The target is a mannose-6-phosphate isomerase type II C-terminal domain-containing protein from a Candidatus Bathyarchaeota archaeon.

Target sequence: MEPPNRVNKMKKVDKPWGYEEILLESSACLVKRLVLKDETSLHYHSVRNEVLIPVNGEGLIMLDGNVLSLVPFTPIYVKRGVKHKIVPKEFLEIIEVSDSSIDDVVRISDKHKRTTTQESACNSLGHYTF

Starting binder sequence: EEEEEEEEEEEEEEEEEREDALPFMVHAAAALLMLGGEGEEEFRGIFKNLVEDFGLEFEDEEEMEEFFDRVMREARELLEELKKRQ

This is the structural model for those sequences.
Amino acid sequence: MEPPNRVNKMKKVDKPWGYEEILLESSACLVKRLVLKDETSLHYHSVRNEVLIPVNGEGLIMLDGNVLSLVPFTPIYVKRGVKHKIVPKEFLEIIEVSDSSIDDVVRISDKHKRTTTQESACNSLGHYTF
Amino acid sequence: EEEEEEEEEEEEEEEEEREDALPFMVHAAAALLMLGGEGEEEFRGIFKNLVEDFGLEFEDEEEMEEFFDRVMREARELLEELKKRQ
Repeated sequence: MEPPNRVNKMKKVDKPWGYEEILLESSACLVKRLVLKDETSLHYHSVRNEVLIPVNGEGLIMLDGNVLSLVPFTPIYVKRGVKHKIVPKEFLEIIEVSDSSIDDVVRISDKHKRTTTQESACNSLGHYTF
Repeated sequence: EEEEEEEEEEEEEEEEEREDALPFMVHAAAALLMLGGEGEEEFRGIFKNLVEDFGLEFEDEEEMEEFFDRVMREARELLEELKKRQ
């Protein structure tokens, strides 16, 4: 019997905008599948660089002051420190490849009223906004 | 010769850029293969865009195809290792 471990616990994580699912984790990268039905916060990552690959659905990304359409299978490289927000039209599925598993999100503004990851975890059940 | 020295320095920079991009490409390819269907064909379009996004340069199409083959090989190896764990 395989004991519970952190990988299984991180396999699917609910968010106010949808959920994320860990697909792969190695010493080099963390790969998530994001399913979005509402906008994310406007945020940046203090450590991680990422590649975002839209695979299904429609939406926009606000990236460093520019608004871009998310085109299926057209990747977007988001360097650390670059502000971004993802806004689905109705539904989006995105593959996110990050070069670190560190939780380093710095939120600037958030429709869902989260300010940090720790604060969000403390309030996630009582303070969701959609 | 100065032209030969410039070519060596450019080749070293190009190799470093490819090695920096490699983990992202390998893991993106692996993820698409996990999603099923024609993951390799879908990744080929992504690969060309990532080459542009990371600023990678190749001497010719053969060199670029060799890098693509390396990415796909490493992606499949990653998936095989993960399947053994599941």

All structures and binding effects described here are computed predictions, not measurements.

Does F54M retain, exceed or fall short of the starting design's binding?

Prediction: It falls short. F54, on the binder's second helix, lies against the target's V51 and Y77. Methionine keeps only Y77, which suggests that the broad ring covers this patch better in the starting design.

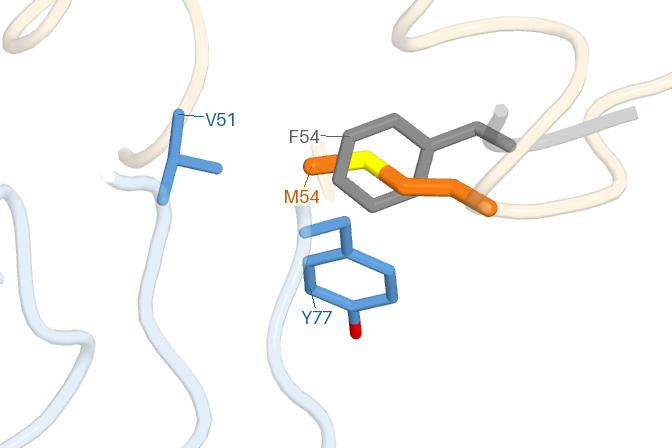
F54M beside target V51 and Y77, with the old side chain gray, the new one orange and target residues blue. Here and below, any dashes link polar atoms that lie close in one sampled model; the discussion ignores those that don't recur across predictions.

Does A28D reduce the binder's affinity for the target?

Prediction: Yes, sharply. A28, on the first helix, just grazes the target's I53 and V97, and with aspartate the binder cannot be placed reliably. Burying a charge against these nonpolar side chains is probably costly.

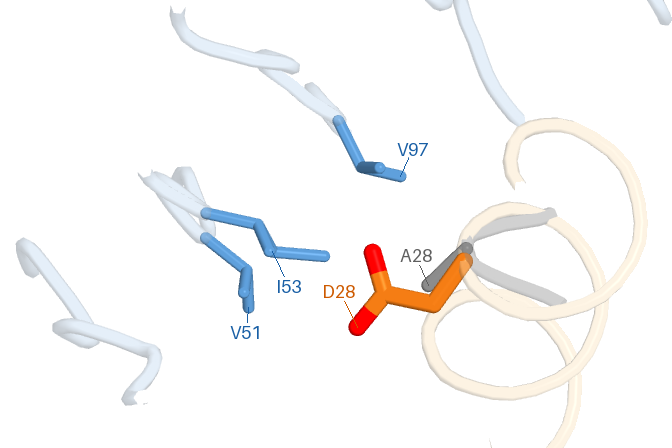
A28D laid onto the earlier design's pose, with target V51, I53 and V97.

Does the A31K variant hold onto the target as well as before?

Prediction: No, it holds on far less well. A31, also on the first helix, brushes the target's L23, L24, V31 and I95. With lysine, the binding position becomes uncertain, plausibly because a long, charged chain does not suit this hydrophobic space.

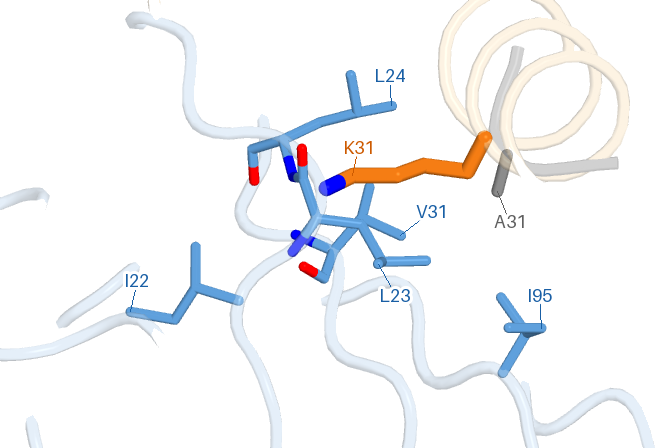
A31K laid onto the earlier design's pose, with target I22, L23, L24, V31 and I95.

How would binding shift if the binder took on L35I?

Prediction: It would likely weaken a great deal. The first helix's L35 rests on the target's I95, while isoleucine meets V55 instead. The two are equally large, so shape seems to matter: isoleucine branches closer to the backbone.

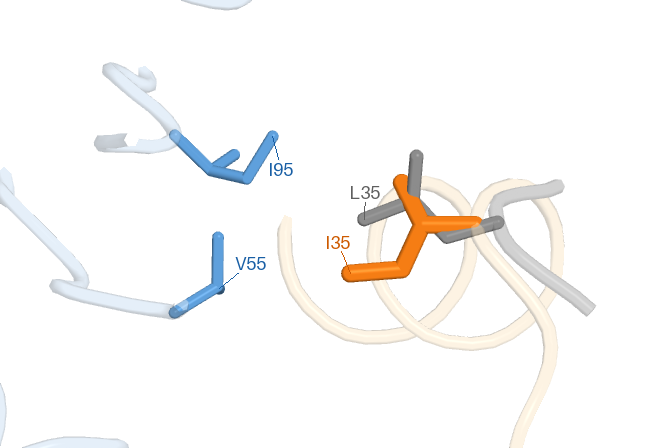
L35I with target V55 and I95.

What does E42M/L50F do to the strength of the complex?

Prediction: It weakens it greatly. On the second helix, M42 meets the target's F73 as glutamate did, and F50 adds the target's I53 to leucine's partners, V51 and P75. The ring may crowd the interface, but this step cannot separate the two mutations.

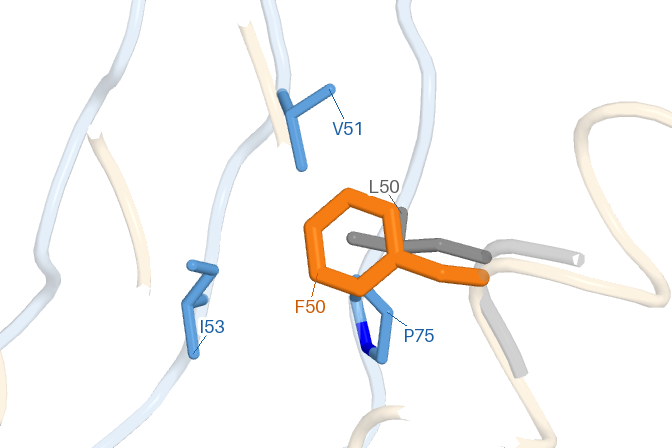
L50F with target V51, I53 and P75.

Does L50M match the binding of the current lead, still the starting design?

Prediction: It falls short. Methionine touches the same target residues as leucine, V51 and P75, so the contacts do not explain the loss. Its more flexible chain may fit less snugly.

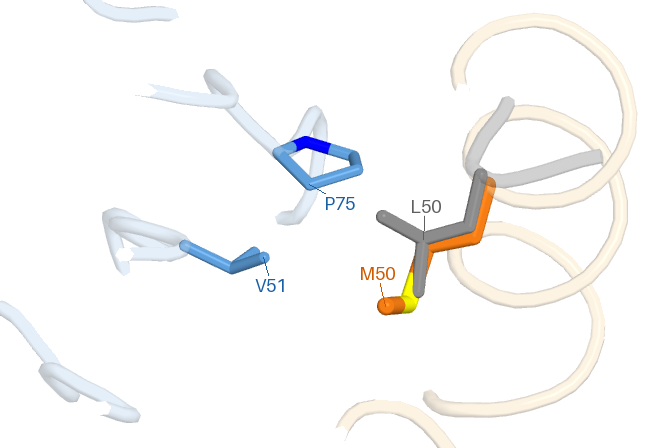
L50M with target V51 and P75.

Does I46W lower the binder's affinity?

Prediction: Yes, severely. I46, on the second helix, nestles among the target's I53, F73 and P75. The tryptophan variant has no dependable placement, suggesting that its double ring is too big for the site.

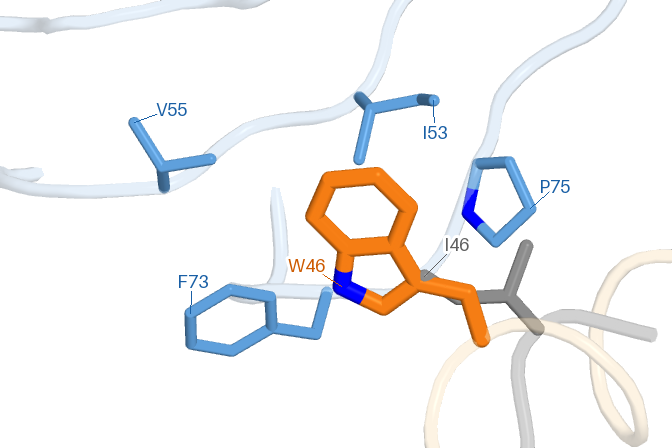
I46W with target I53, V55, F73 and P75.

Does the Q86W variant keep its grip on the target?

Prediction: No, its grip is far weaker. Q86, the binder's last residue, lies in a loop with no lasting target contact, yet tryptophan leaves the whole binding arrangement in doubt. The contacts offer no explanation.

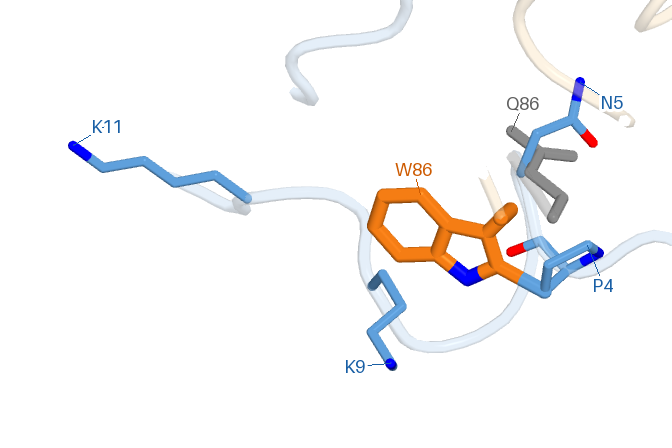
Q86W with target P4, N5, K9 and K11.

How would binding respond to D53Q?

Prediction: It would probably strengthen. D53, on the second helix, only skims the target's P75 and Y77. Glutamine hydrogen-bonds to the backbone of both and leans against Y77. It is longer, and its amide can donate hydrogen bonds as well as accept them, which likely explains the gain. This variant becomes the current lead.

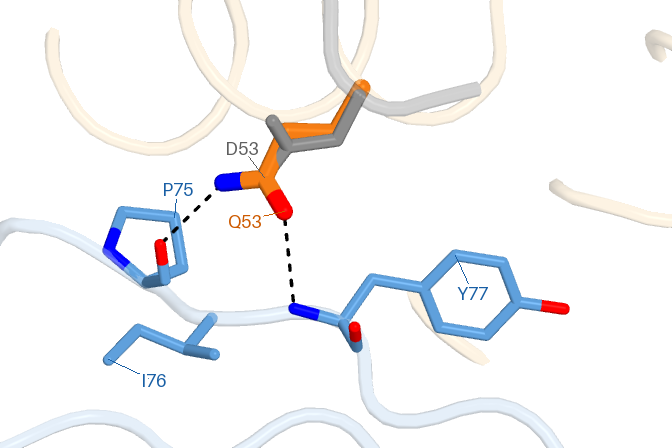
D53Q with target P75, I76 and Y77.

What does L50I do to the complex?

Prediction: It weakens it greatly. Isoleucine keeps the target's P75 but loses V51. Since methionine keeps both and also does worse, leucine's particular shape appears to matter beyond its reach.

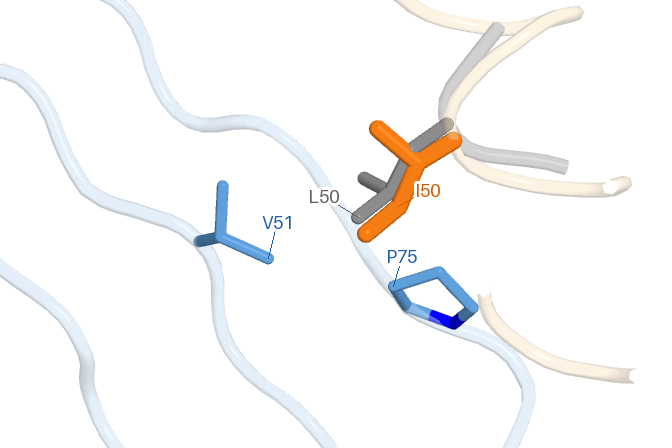
L50I with target V51 and P75.

Does N49M bind better than the current lead, worse or about as well?

Prediction: About as well. The binder's N49, on the second helix, touches the target's P75. Methionine adds T74, and the binder's P23 gains the target's A28. The extra contact brings no clear benefit, and asparagine stays.

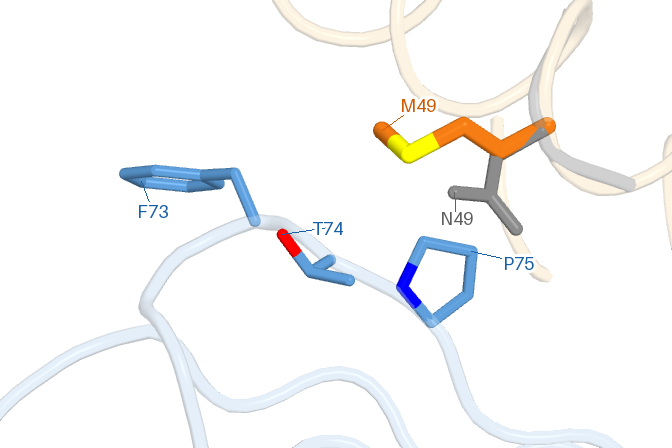
N49M with target F73, T74 and P75.

Does A31R/R85L cost the binder affinity?

Prediction: Yes, a great deal. A31 lightly touches the target's L24, V31 and I95, while R85, on the third helix, has no stable partner on the target. The variant cannot be positioned with confidence. The earlier lysine result makes a long, charged residue at 31 the likelier cause, though neither mutation is tested alone.

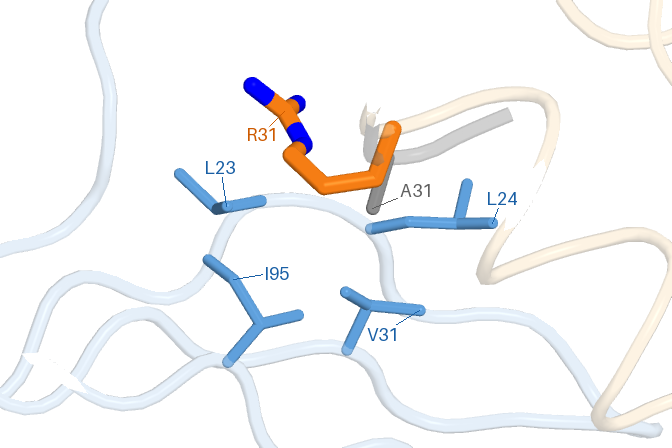
A31R with target L23, L24, V31 and I95.

Does the F24L variant hold on as well as the current lead?

Prediction: Yes, and even better. The first helix's F24 spreads across the target's N49, E50, V51, V97, S98 and D99. Leucine gives up N49 and E50 here, while the binder's L78, on the third helix, gains the target's L24. A smaller side chain may let the binder settle more comfortably. The mutation joins D53Q in the current lead.

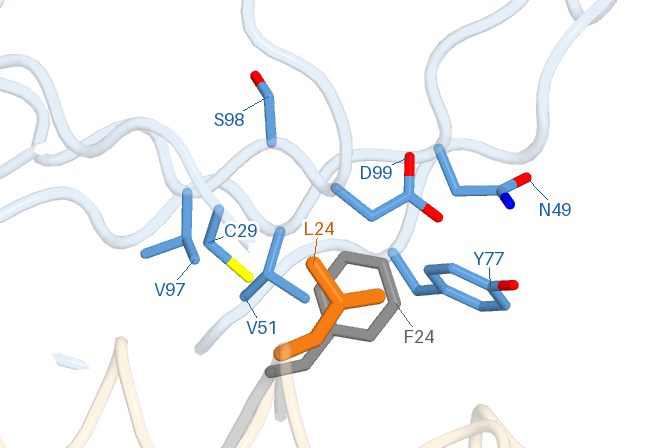
F24L with target C29, N49, V51, Y77, V97, S98 and D99.

How would binding shift if the binder then took on L24I?

Prediction: It would probably change little. Isoleucine keeps the target's V51, V97 and D99 but drops S98. Elsewhere, the binder's P23 gains the target's A28, while its M34 and L78 lose the target's L23 and L24, respectively. Either compact hydrophobic residue seems to suit this site, and leucine stays.

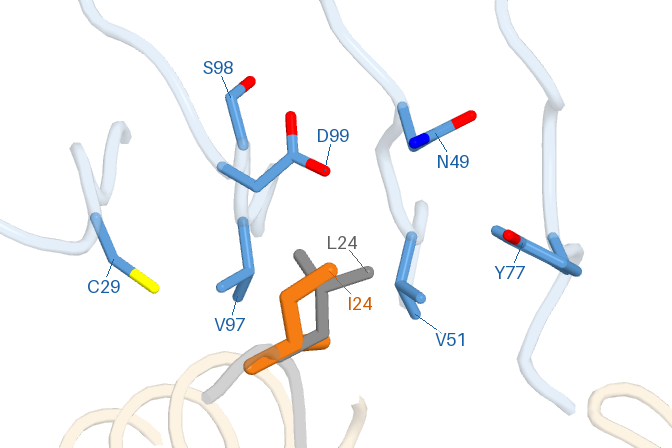
L24I with target C29, N49, V51, Y77, V97, S98 and D99.

What does E19Q do to the strength of the complex?

Prediction: Nothing notable. Neither glutamate nor glutamine at this first-helix position makes a persistent target contact, so the charge probably matters little. E19 stays.

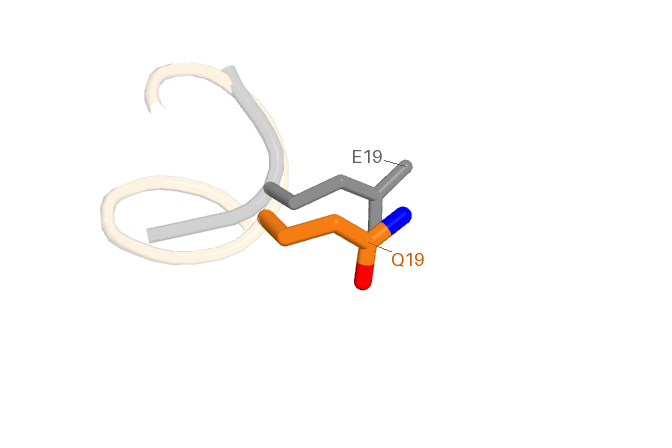
E19Q, with no target residue close enough to be drawn.

Does E42R/F54M retain, exceed or fall short of the current lead's binding?

Prediction: It exceeds it. E42 now only brushes the target's F73, whereas arginine lies against it, and arginine's long chain and flat, charged tip generally suit aromatic rings. M54 keeps the target's Y77. Unlike in the first step, F54 already lacks its contact with the target's V51, so replacing it may cost less. Neither mutation can take the credit alone, and both enter the current lead.

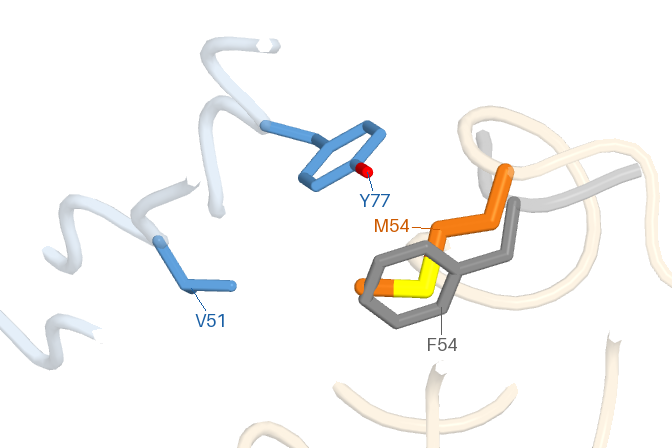
F54M with target V51 and Y77.

Does Q53E/M54R reduce the binder's affinity?

Prediction: Yes, sharply. Glutamate loses glutamine's hydrogen bonds to the backbone of the target's P75 and Y77 and only grazes Y77. Arginine gives up methionine's hold on that ring, and the binder's H27 no longer sits snugly against the target's S26. The result fits a need for a hydrogen-bond donor at 53 and a nonpolar neighbor at 54, although their shares of the loss are unknown.

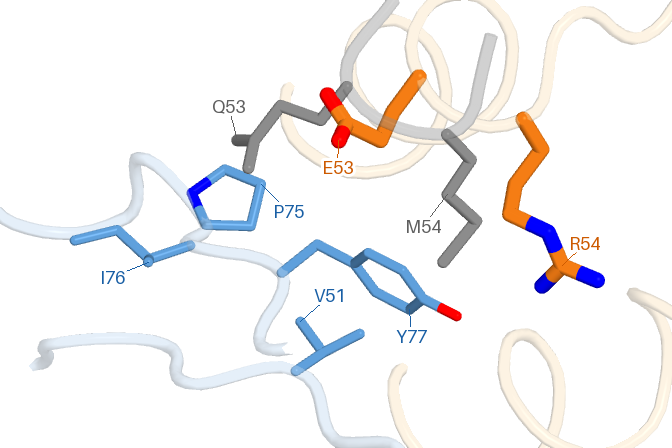
Q53E/M54R with target V51, P75, I76 and Y77.

The best design overall carries F24L/E42R/D53Q/F54M. It is predicted to bind far better than the starting design, and its interface is modelled with confidence.

Final binder sequence: EEEEEEEEEEEEEEEEEREDALPLMVHAAAALLMLGGEGEERFRGIFKNLVEQMGLEFEDEEEMEEFFDRVMREARELLEELKKRQ

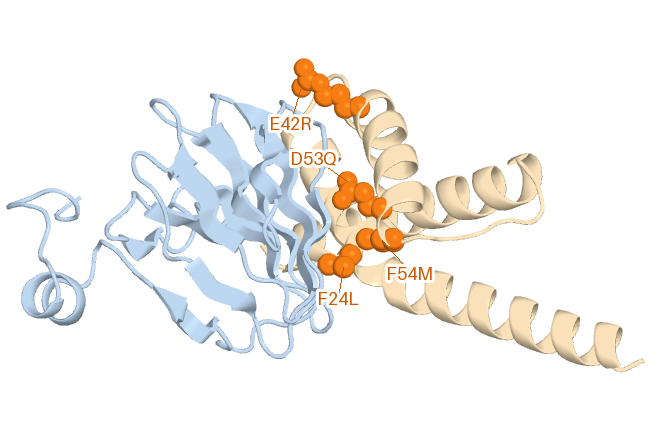
The final complex, with the target pale blue, the binder pale orange and the side chains that differ from the start as orange spheres.

What, then, does this target want from a binder? The predictions favor close-fitting nonpolar side chains on its hydrophobic strands and the neighboring loop, supported by well-placed hydrogen bonds.

On the binder's first helix, they favor leucine or isoleucine at 24, against the target's V51 and V97, alanine at 28 and 31, and leucine at 35. The binder's H27 hydrogen-bonds to the target's S26, L32 meets F73 and M34 meets L23, while L78 and L82 of the third helix cover the target's L24. None of these is varied, so their preferences remain untested.

On the second helix, the predictions favor isoleucine at 46, among the target's I53, F73 and P75, leucine at 50, against V51 and P75, and glutamine at 53, bonding to the backbone of P75 and Y77. Arginine at 42 and methionine at 54, on the target's F73 and Y77, are supported only as a pair in a design already carrying F24L/D53Q. Binder positions 19 and 49 tolerate the replacements tried.

The predictions argue against charge at binder positions 28 and 31, an acid at 53, tryptophan at 46 or 86, and isoleucine for leucine at 35 or 50. Throughout, a side chain's fit appears to matter more than how many target residues it touches.